Scientist: The flagellar protein FliT presents a long helical surface where greasy side chains lie among polar and charged ones. How can a binder cover the former while satisfying the latter?

The target is: MLSDVKEQIQALLALNQRLSALAQQEGWEAFSEEIVEYTQRMKALCACDFSQADAVCLAQLLAEDAQLMQCIPARLATLHGEIAALRKSRQSARAYAVL

The starting minibinder is: FKPKLQAAQAEVERLVGEVQEAVRRGDPDEKNRVLPQMLAASDYAHVLAGYAMPILLTSEKDREAAEAGDDEAVERLMEEADELEEEAEEATSN

Backbone model:
């Protein structure tokens, strides 16, 4: 049974804050597990009818969601740079070792 | 992949501002027009994130192994980075 829409938005805001904290702690395993529920509940929320008052809370939630979603590509960009550096270092070491 | 995801997030933020303004002015017609667009843009960003998460997790574990001296983990990291680029393109090919 669906909860009241306001309660659903408040629960999602709490999950958003928890996910943001997990990203800062680099707890990506827990992040990946909890983001599944968060995403499913966001989709379920979008099927609800919204009063004018609920729309204010929803807009706040979606702004926080956009900020949260930026954590993933930011981390991937960092890893990509680290991997490129490792590839370069390993190619040089491998060539040297073949001597 | 990153520019596409960043563009989607910027569109969401712009549309959020429009919804907040429409709600503040008491304009339900504008709210109802913009809200579905905002939700669709958010869903697109979540789809991209969903493709990225398994690869990010694998890369985090392989990065730790590579720091510990596992040479095969470095090679897996390189393949995972290439795989992520392919999956992001596939997800956005429509």
């Amino acid at each position: 049974m669906l909860s009241d829409v306001k309660e659903q938005i408040q629960a999602l805001l709490a999950l958003n804050q928890r996910l943001s904290a997990l990203a800062q702690q680099e707890g990506w395993e827990a992040f990946s597990e909890e983001i599944v529920e968060y995403t499913q509940r966001m989709k379920a929320l979008c099927a609800c009818d919204f009063s004018q008052a609920d729309a204010v809370c929803l807009a706040q939630l979606l702004a926080e969601d956009a900020q949260l979603m930026q954590c993933i590509p930011a981390r991937l960009a960092t890893l990509h740079g680290e991997i490129a550096a490792l590839r370069k270092s390993r190619q040089s070491a491998r060539a040297y070792a073949v001597l | 992949f990153k520019p596409k995801l960043q563009a989607a997030q910027a569109e969401v933020e712009r549309l959020v501002g429009e919804v907040q303004e429409a709600v503040r002015r008491g304009d339900p017609d504008e709210k109802n027009r913009v809200l579905p667009q905002m939700l669709a843009a958010s869903d697109y960003a979540h789809v991209l994130a969903g493709y990225a998460m398994p690869i990010l997790l694998t890369s985090e574990k392989d990065r730790e192994a590579a720091e510990a001296g596992d040479d095969e983990a470095v090679e897996r990291l390189m393949e995972e980075a290439d795989e992520l680029e392919e999956e992001a393109e596939e997800a956005t090919s429509n």

Colleague: We can compare mutants, each against the parent, the best design so far. All structures and binding effects here are a prediction model's presumably reasonable guesses, not measurements. Swapped residues are the binder's, and the partners they touch are FliT's.

Scientist: Take histidine 46 to lysine, in helix 2. The histidine lies against Tyr38 and Met69 and hydrogen-bonds to Thr39 and Asp65.

Colleague: That is predicted to weaken binding. No reliable pose emerges, but lysine probably cannot bridge two partners as the ring does.

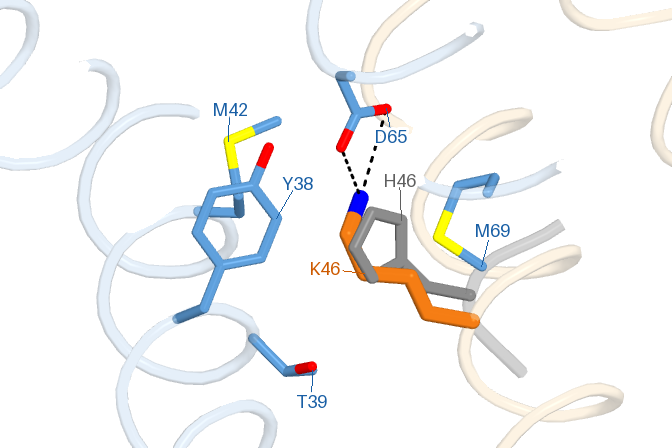
Histidine 46 to lysine near Thr39 and Asp65, with the old side chain gray, the new orange and target residues blue. Each close-up shows one of several predicted models, with close polar atoms joined by dashes; a bond that most other predictions lack is treated as absent in the text.

Scientist: What about lysine 2 to leucine, leucine 35 to isoleucine and leucine 39 to glutamine? Lys2 grazes Pro73 and Ala77, Leu35 meets Phe50 and Leu58, and Leu39 meets Cys46 and Leu62.

Colleague: This mutant is predicted to boost binding greatly and becomes the parent. Leu2 rests on Pro73, Ile35 on Ala55, and Gln39 hydrogen-bonds to the Cys46 backbone. That bond may anchor helix 2, though no swap is isolated.

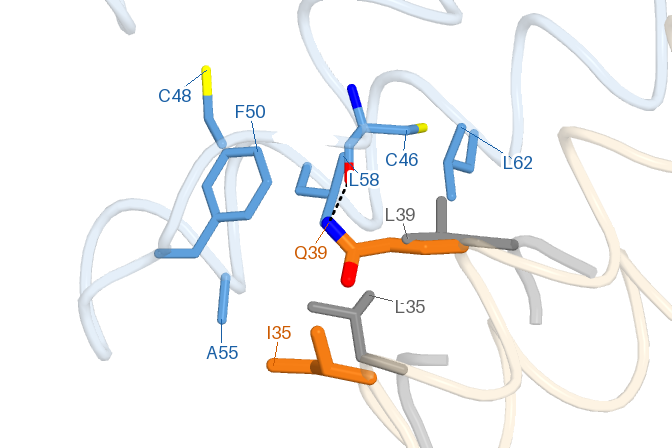
Leucine 39 to glutamine and leucine 35 to isoleucine, near FliT's Cys46, Phe50 and Leu58.

Scientist: And leucine 2 to lysine, valine 12 to leucine and isoleucine 35 to valine? Leu2 and Ile35 touch Pro73 and Ala55, while Val12 skims Leu62 and Ala66.

Colleague: It is far less likely to bind, by the model. Without a dependable pose, the cause stays unclear.

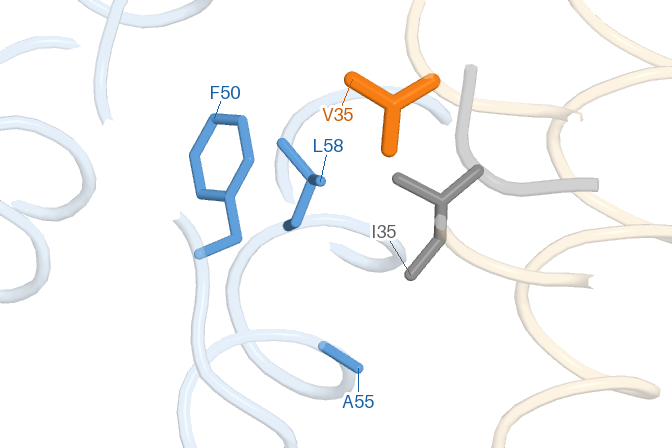
Isoleucine 35 to valine, beside FliT's Phe50, Ala55 and Leu58.

Scientist: Consider glutamate 60 to arginine, glycine 69 to asparagine and aspartate 71 to proline. Glu60 pairs with Arg75 and Asp71 with Arg90, which the loop residue Gly69 brushes.

Colleague: Together they are computed to be strongly unfavorable. Arg60 turns to Glu29, and the other two hold no lasting contact. Losing both salt bridges to FliT's arginines probably hurts.

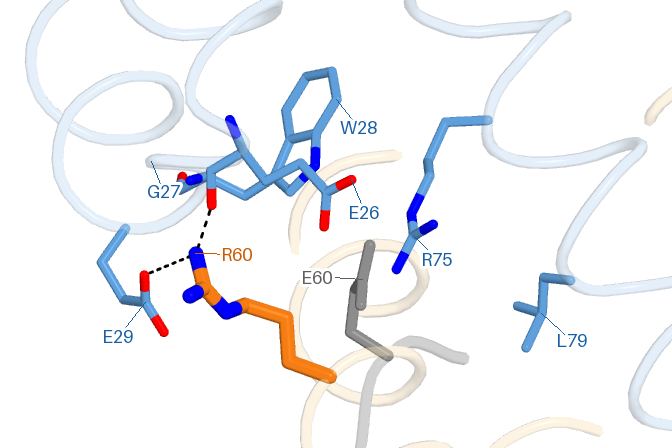
Glutamate 60 to arginine, with FliT's Glu26, Glu29 and Arg75.

Scientist: How does histidine 46 to tyrosine fare, replacing the ring that links Thr39 and Asp65?

Colleague: It is expected to reduce affinity sharply. The pose is uncertain; tyrosine's lone, more distant hydroxyl may not reproduce histidine's bonding geometry.

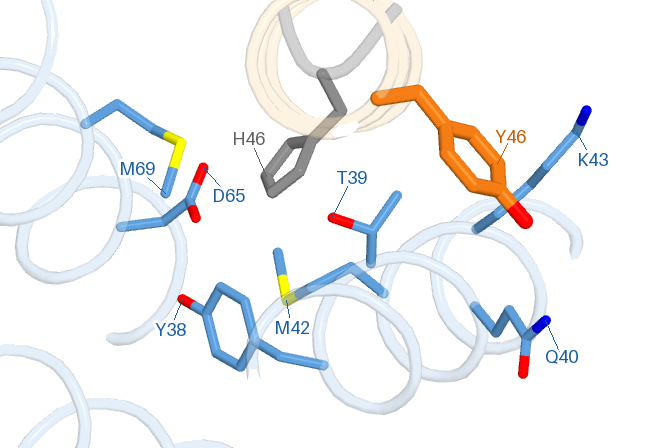
Histidine 46 to tyrosine, overlaid on the parent's pose near FliT's Tyr38, Thr39 and Asp65.

Scientist: Now leucine 56 to phenylalanine, alanine 66 to phenylalanine and methionine 78 to valine. Leu56 sits among Trp28, Ile72, Arg75 and Leu76, the alanine by Leu86 and Arg90, and Met78 on Arg87.

Colleague: These are predicted to diminish binding. Phe66 adds contacts, but Phe56 leaves Ile72 and Leu76, and Val78 scarcely reaches Arg87. Those packing losses may outweigh the gain.

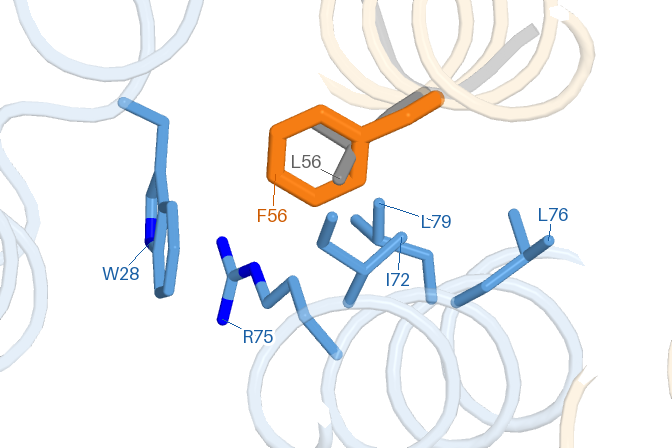
Leucine 56 to phenylalanine, among FliT's Trp28, Arg75 and Leu79.

Scientist: What of leucine 2 to phenylalanine, methionine 53 to glutamine and aspartate 71 to glutamate? Leu2 touches Pro73, Met53 covers Phe31, Ser32 and Ile72, and Asp71 pairs with Arg90.

Colleague: The mutant is less likely to bind, by the model. Phe2 moves to Leu76, Glu71 to Arg87 and Gln53 toward Thr39. A polar amide plausibly suits methionine's greasy patch poorly.

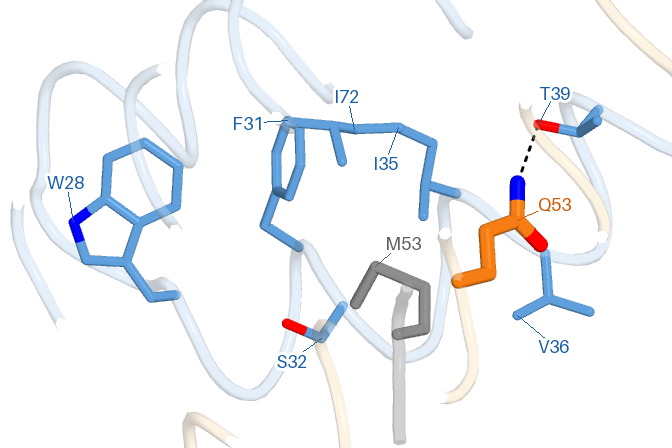
Methionine 53 to glutamine, near FliT's Phe31, Thr39 and Ile72.

Scientist: Suppose we combine histidine 46 to tryptophan, leucine 57 to tryptophan and valine 74 to glutamate. His46 links Thr39 and Asp65, Leu57 touches Trp28 and Ser32, and Val74 meets Arg87.

Colleague: That is computed to be unfavorable. The pose shifts, with Trp57 on Glu29 and Glu74 pairing with Arg90. Trp46 keeps the Asp65 bond but loses the one to Thr39, again suggesting that histidine's two nitrogens matter.

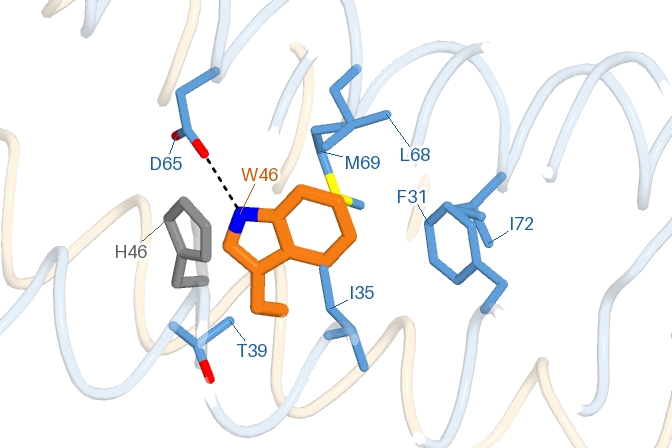
Histidine 46 to tryptophan, amid FliT's Thr39, Asp65 and Met69.

Scientist: And methionine 38 to leucine? The methionine leans on Leu58 and Leu62.

Colleague: Predicted binding is essentially unchanged, so the parent stays. Leu38 still covers Leu62, which may be enough.

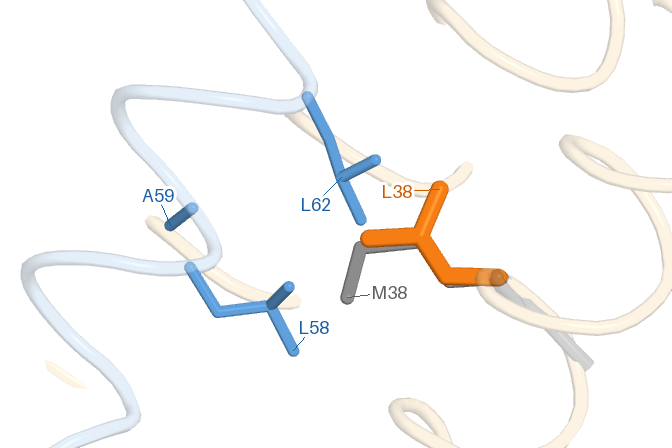
Methionine 38 to leucine, beside FliT's Leu58 and Leu62.

Scientist: Take methionine 53 to isoleucine, isoleucine 55 to valine and leucine 56 to tyrosine. Met53 covers Phe31, Ser32 and Ile72, Ile55 grazes Leu76, and Leu56 sits by Trp28 and Arg75.

Colleague: The set is predicted to weaken binding. Val55 meets Leu76 and Tyr56 hydrogen-bonds to Ser32, but Ile53 retains only Ile72. Perhaps tyrosine fills methionine's place on Phe31 less well.

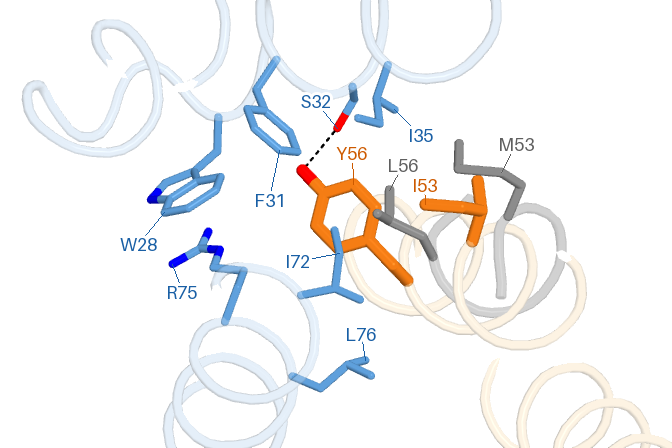
Leucine 56 to tyrosine and methionine 53 to isoleucine near FliT's Phe31 and Ile72, with the parent overlaid on the mutant's pose.

Scientist: What does aspartate 62 to valine do? The aspartate lies against Ile83.

Colleague: It is expected to enhance affinity and is carried forward. Val62 touches the same Ile83, and the binder's Leu2 gains Ala77 and His80. Valine presumably avoids the cost of stripping water from a charge beside a hydrocarbon.

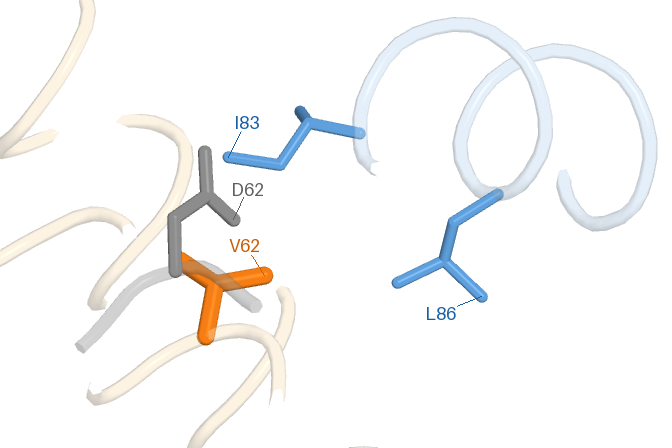
Aspartate 62 to valine, next to FliT's Ile83 and Leu86.

Scientist: In helix 1, how about glutamine 9 to tyrosine? Gln9 hydrogen-bonds to FliT's Ala66 backbone and touches Met69 and Gln70.

Colleague: This swap is predicted to diminish binding. Tyr9 keeps only Met69, so the missing backbone bond is a likely cause.

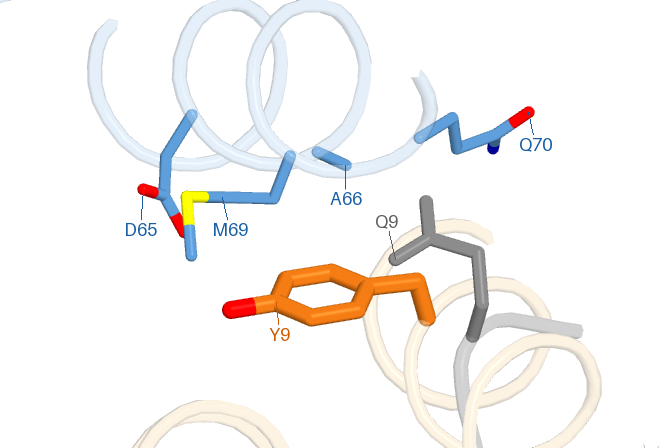
Glutamine 9 to tyrosine, near FliT's Ala66, Met69 and Gln70.

Scientist: Consider leucine 5 to phenylalanine, leucine 57 to phenylalanine and arginine 63 to glutamate. Leu5 touches Pro73, Leu57 meets Trp28, Glu29 and Ser32, and Arg63 pairs with Glu82 despite nearby Arg75.

Colleague: By the model, it is much less likely to bind. Phe5 adds Ile72, Phe57 keeps only Ser32, and Glu63 faces Glu82. Turning attraction into repulsion probably contributes.

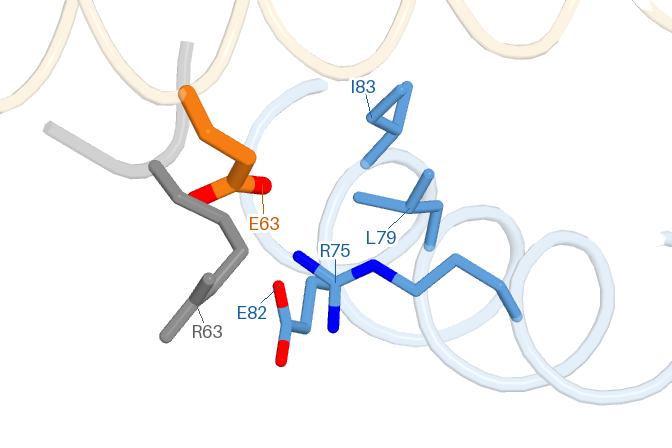
Arginine 63 to glutamate, with FliT's Arg75 and Glu82.

Scientist: And aspartate 43 to asparagine, leucine 56 to arginine and glutamate 60 to proline? Asp43 skims Lys43, Leu56 contacts Trp28, Arg75 and Leu79, and Glu60 pairs with Arg75.

Colleague: They are expected to reduce affinity greatly. No trustworthy pose results, but proline may disrupt helix 2, and Arg56 could repel Arg75.

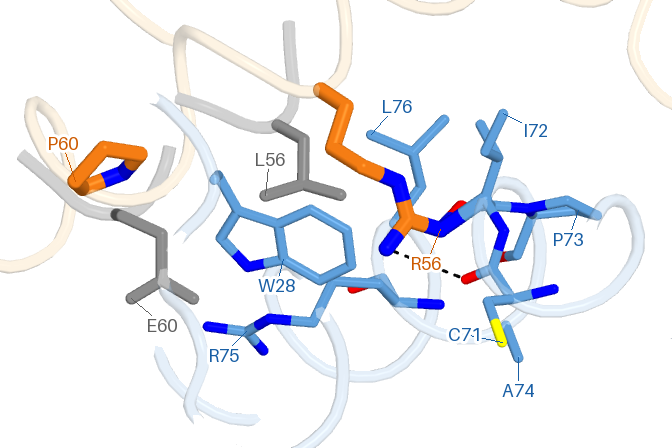
Leucine 56 to arginine and glutamate 60 to proline, near FliT's Trp28 and Arg75.

Scientist: What about glutamine 9 to leucine, serine 42 to tyrosine and alanine 49 to tyrosine? Gln9 bonds to FliT's Ala66, Ser42 to Asp65, and Ala49 brushes Met69 and Ile72.

Colleague: These are computed to be highly unfavorable. Leu9 cannot make the backbone bond. Tyr42 bonds to Asp65 and Tyr49 covers Met69 and Ile72, but the binder's His46 loses its Asp65 bond, possibly through crowding.

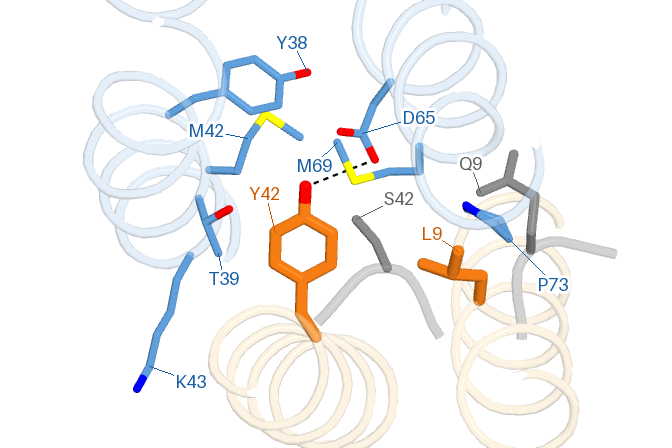
Glutamine 9 to leucine and serine 42 to tyrosine, around FliT's Asp65 and Met69.

Scientist: Now lysine 31 to phenylalanine, isoleucine 35 to leucine and alanine 45 to asparagine. The old contacts are faint: the lysine with Phe50 and Gln52, the isoleucine with Ala55 and Leu58, the alanine with Met69.

Colleague: This trio is predicted to strengthen binding, giving a new parent. The binder's Phe31 settles on Ala55 and Leu35 on Leu58, while Asn45 only grazes Met69. Snugger hydrophobic packing may explain it, though the credit cannot be divided.

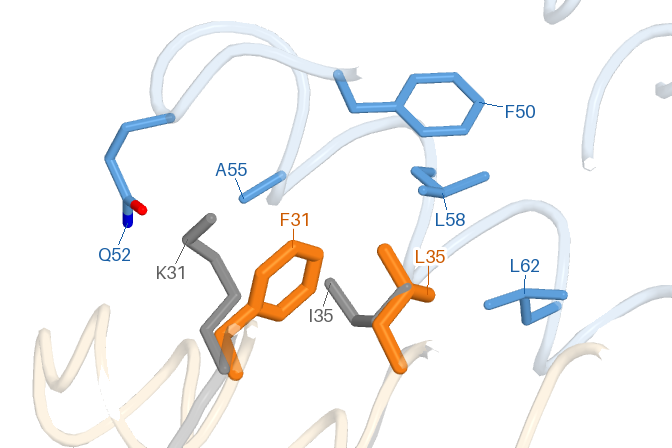
Isoleucine 35 to leucine and lysine 31 to phenylalanine, by FliT's Phe50, Ala55 and Leu58.

Scientist: And valine 16 to methionine, where the valine touches Ala63?

Colleague: It is computed to be about neutral and is not kept. Met16 also touches Ala63, and nearby gains and losses seem to cancel.

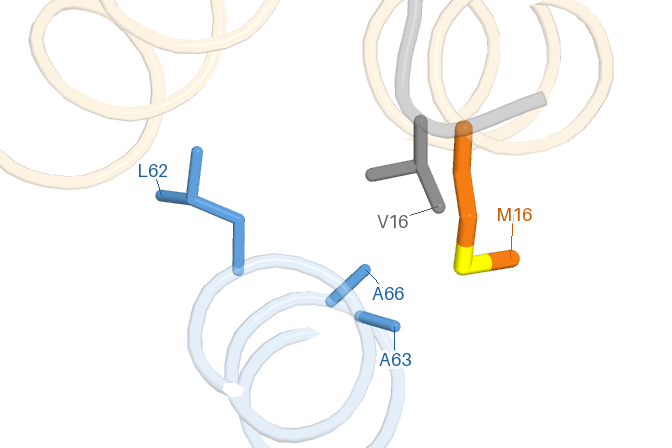
Valine 16 to methionine, beside FliT's Leu62, Ala63 and Ala66.

Scientist: Take leucine 5 to phenylalanine, glutamine 9 to lysine and arginine 63 to valine. Leu5 rests on Pro73, Gln9 bonds to FliT's Ala66, and Arg63 pairs with Glu82.

Colleague: That is expected to reduce affinity. Phe5 adds Ile72, but Lys9 merely touches Gln70, and Val63 meets Glu82 without a charge. Two lost polar links probably outweigh the extra packing.

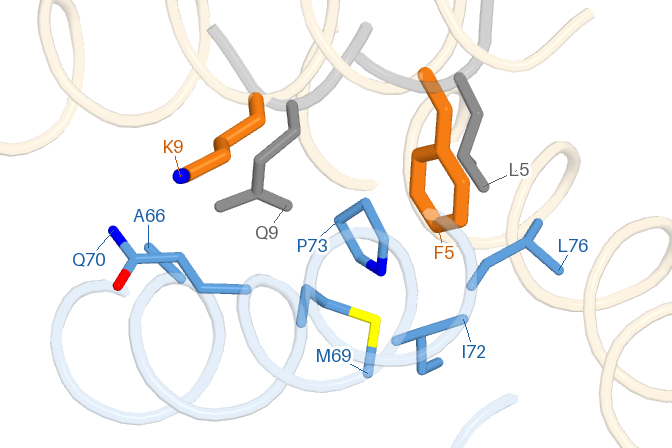
Glutamine 9 to lysine and leucine 5 to phenylalanine, near FliT's Gln70 and Pro73.

Scientist: How about methionine 53 to histidine, serine 59 to tyrosine and methionine 78 to tyrosine? Met53 covers FliT's Phe31, Ser32 and Ile72, Ser59 touches Leu79, and Met78 spans Ile83, Leu86 and Arg87.

Colleague: They are predicted to weaken binding. His53 and Tyr59 add contacts, but Tyr78 loses Leu86, and helix 3 loses salt bridges to Arg87 and Arg94. Those losses, or polarity at position 53, may be responsible.

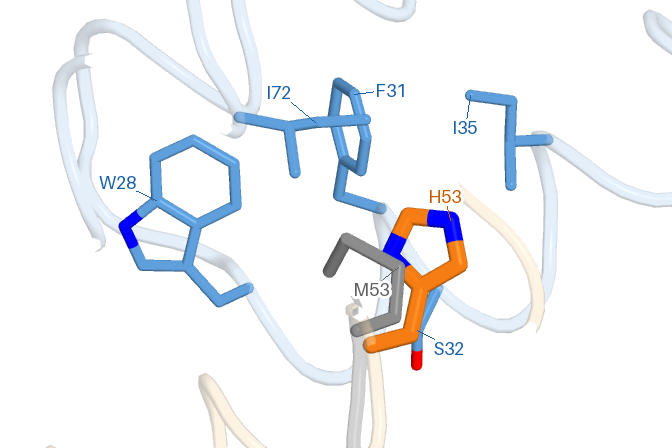
Methionine 53 to histidine, among FliT's Phe31, Ser32 and Ile72.

Scientist: Which design comes out best?

Colleague: The current parent, which by the model is far more likely to bind than the start and has a confidently predicted interface. It carries Leu2, Phe31, Gln39, Asn45 and Val62, with position 35 back to leucine.

Its sequence is: FLPKLQAAQAEVERLVGEVQEAVRRGDPDEFNRVLPQMQAASDYNHVLAGYAMPILLTSEKVREAAEAGDDEAVERLMEEADELEEEAEEATSN

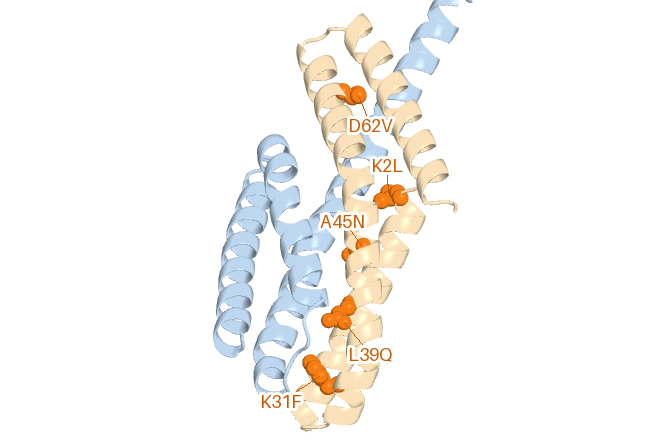
The final complex, with FliT pale blue, the binder pale orange and side chains differing from the start as orange spheres.

Scientist: So what does FliT want from a binder?

Colleague: The predictions favor precise polar anchors: His46 between FliT's Thr39 and Asp65, and Gln9 and Gln39 reaching its backbone. They favor hydrophobic side chains at binder positions 2, 31, 35, 38, 53, 56 and 62, and complementary charges, with Glu60 facing FliT's Arg75, Arg63 its Glu82, and helix 3 acids its arginines. Single swaps support His46, Gln9 and Val62 and allow methionine or leucine at 38; the rest is inferred from combinations. The predictions disfavor charge reversals at those pairs, proline in helix 2, polar residues at 53, and bulky rings that add contact at the expense of hydrogen bonds.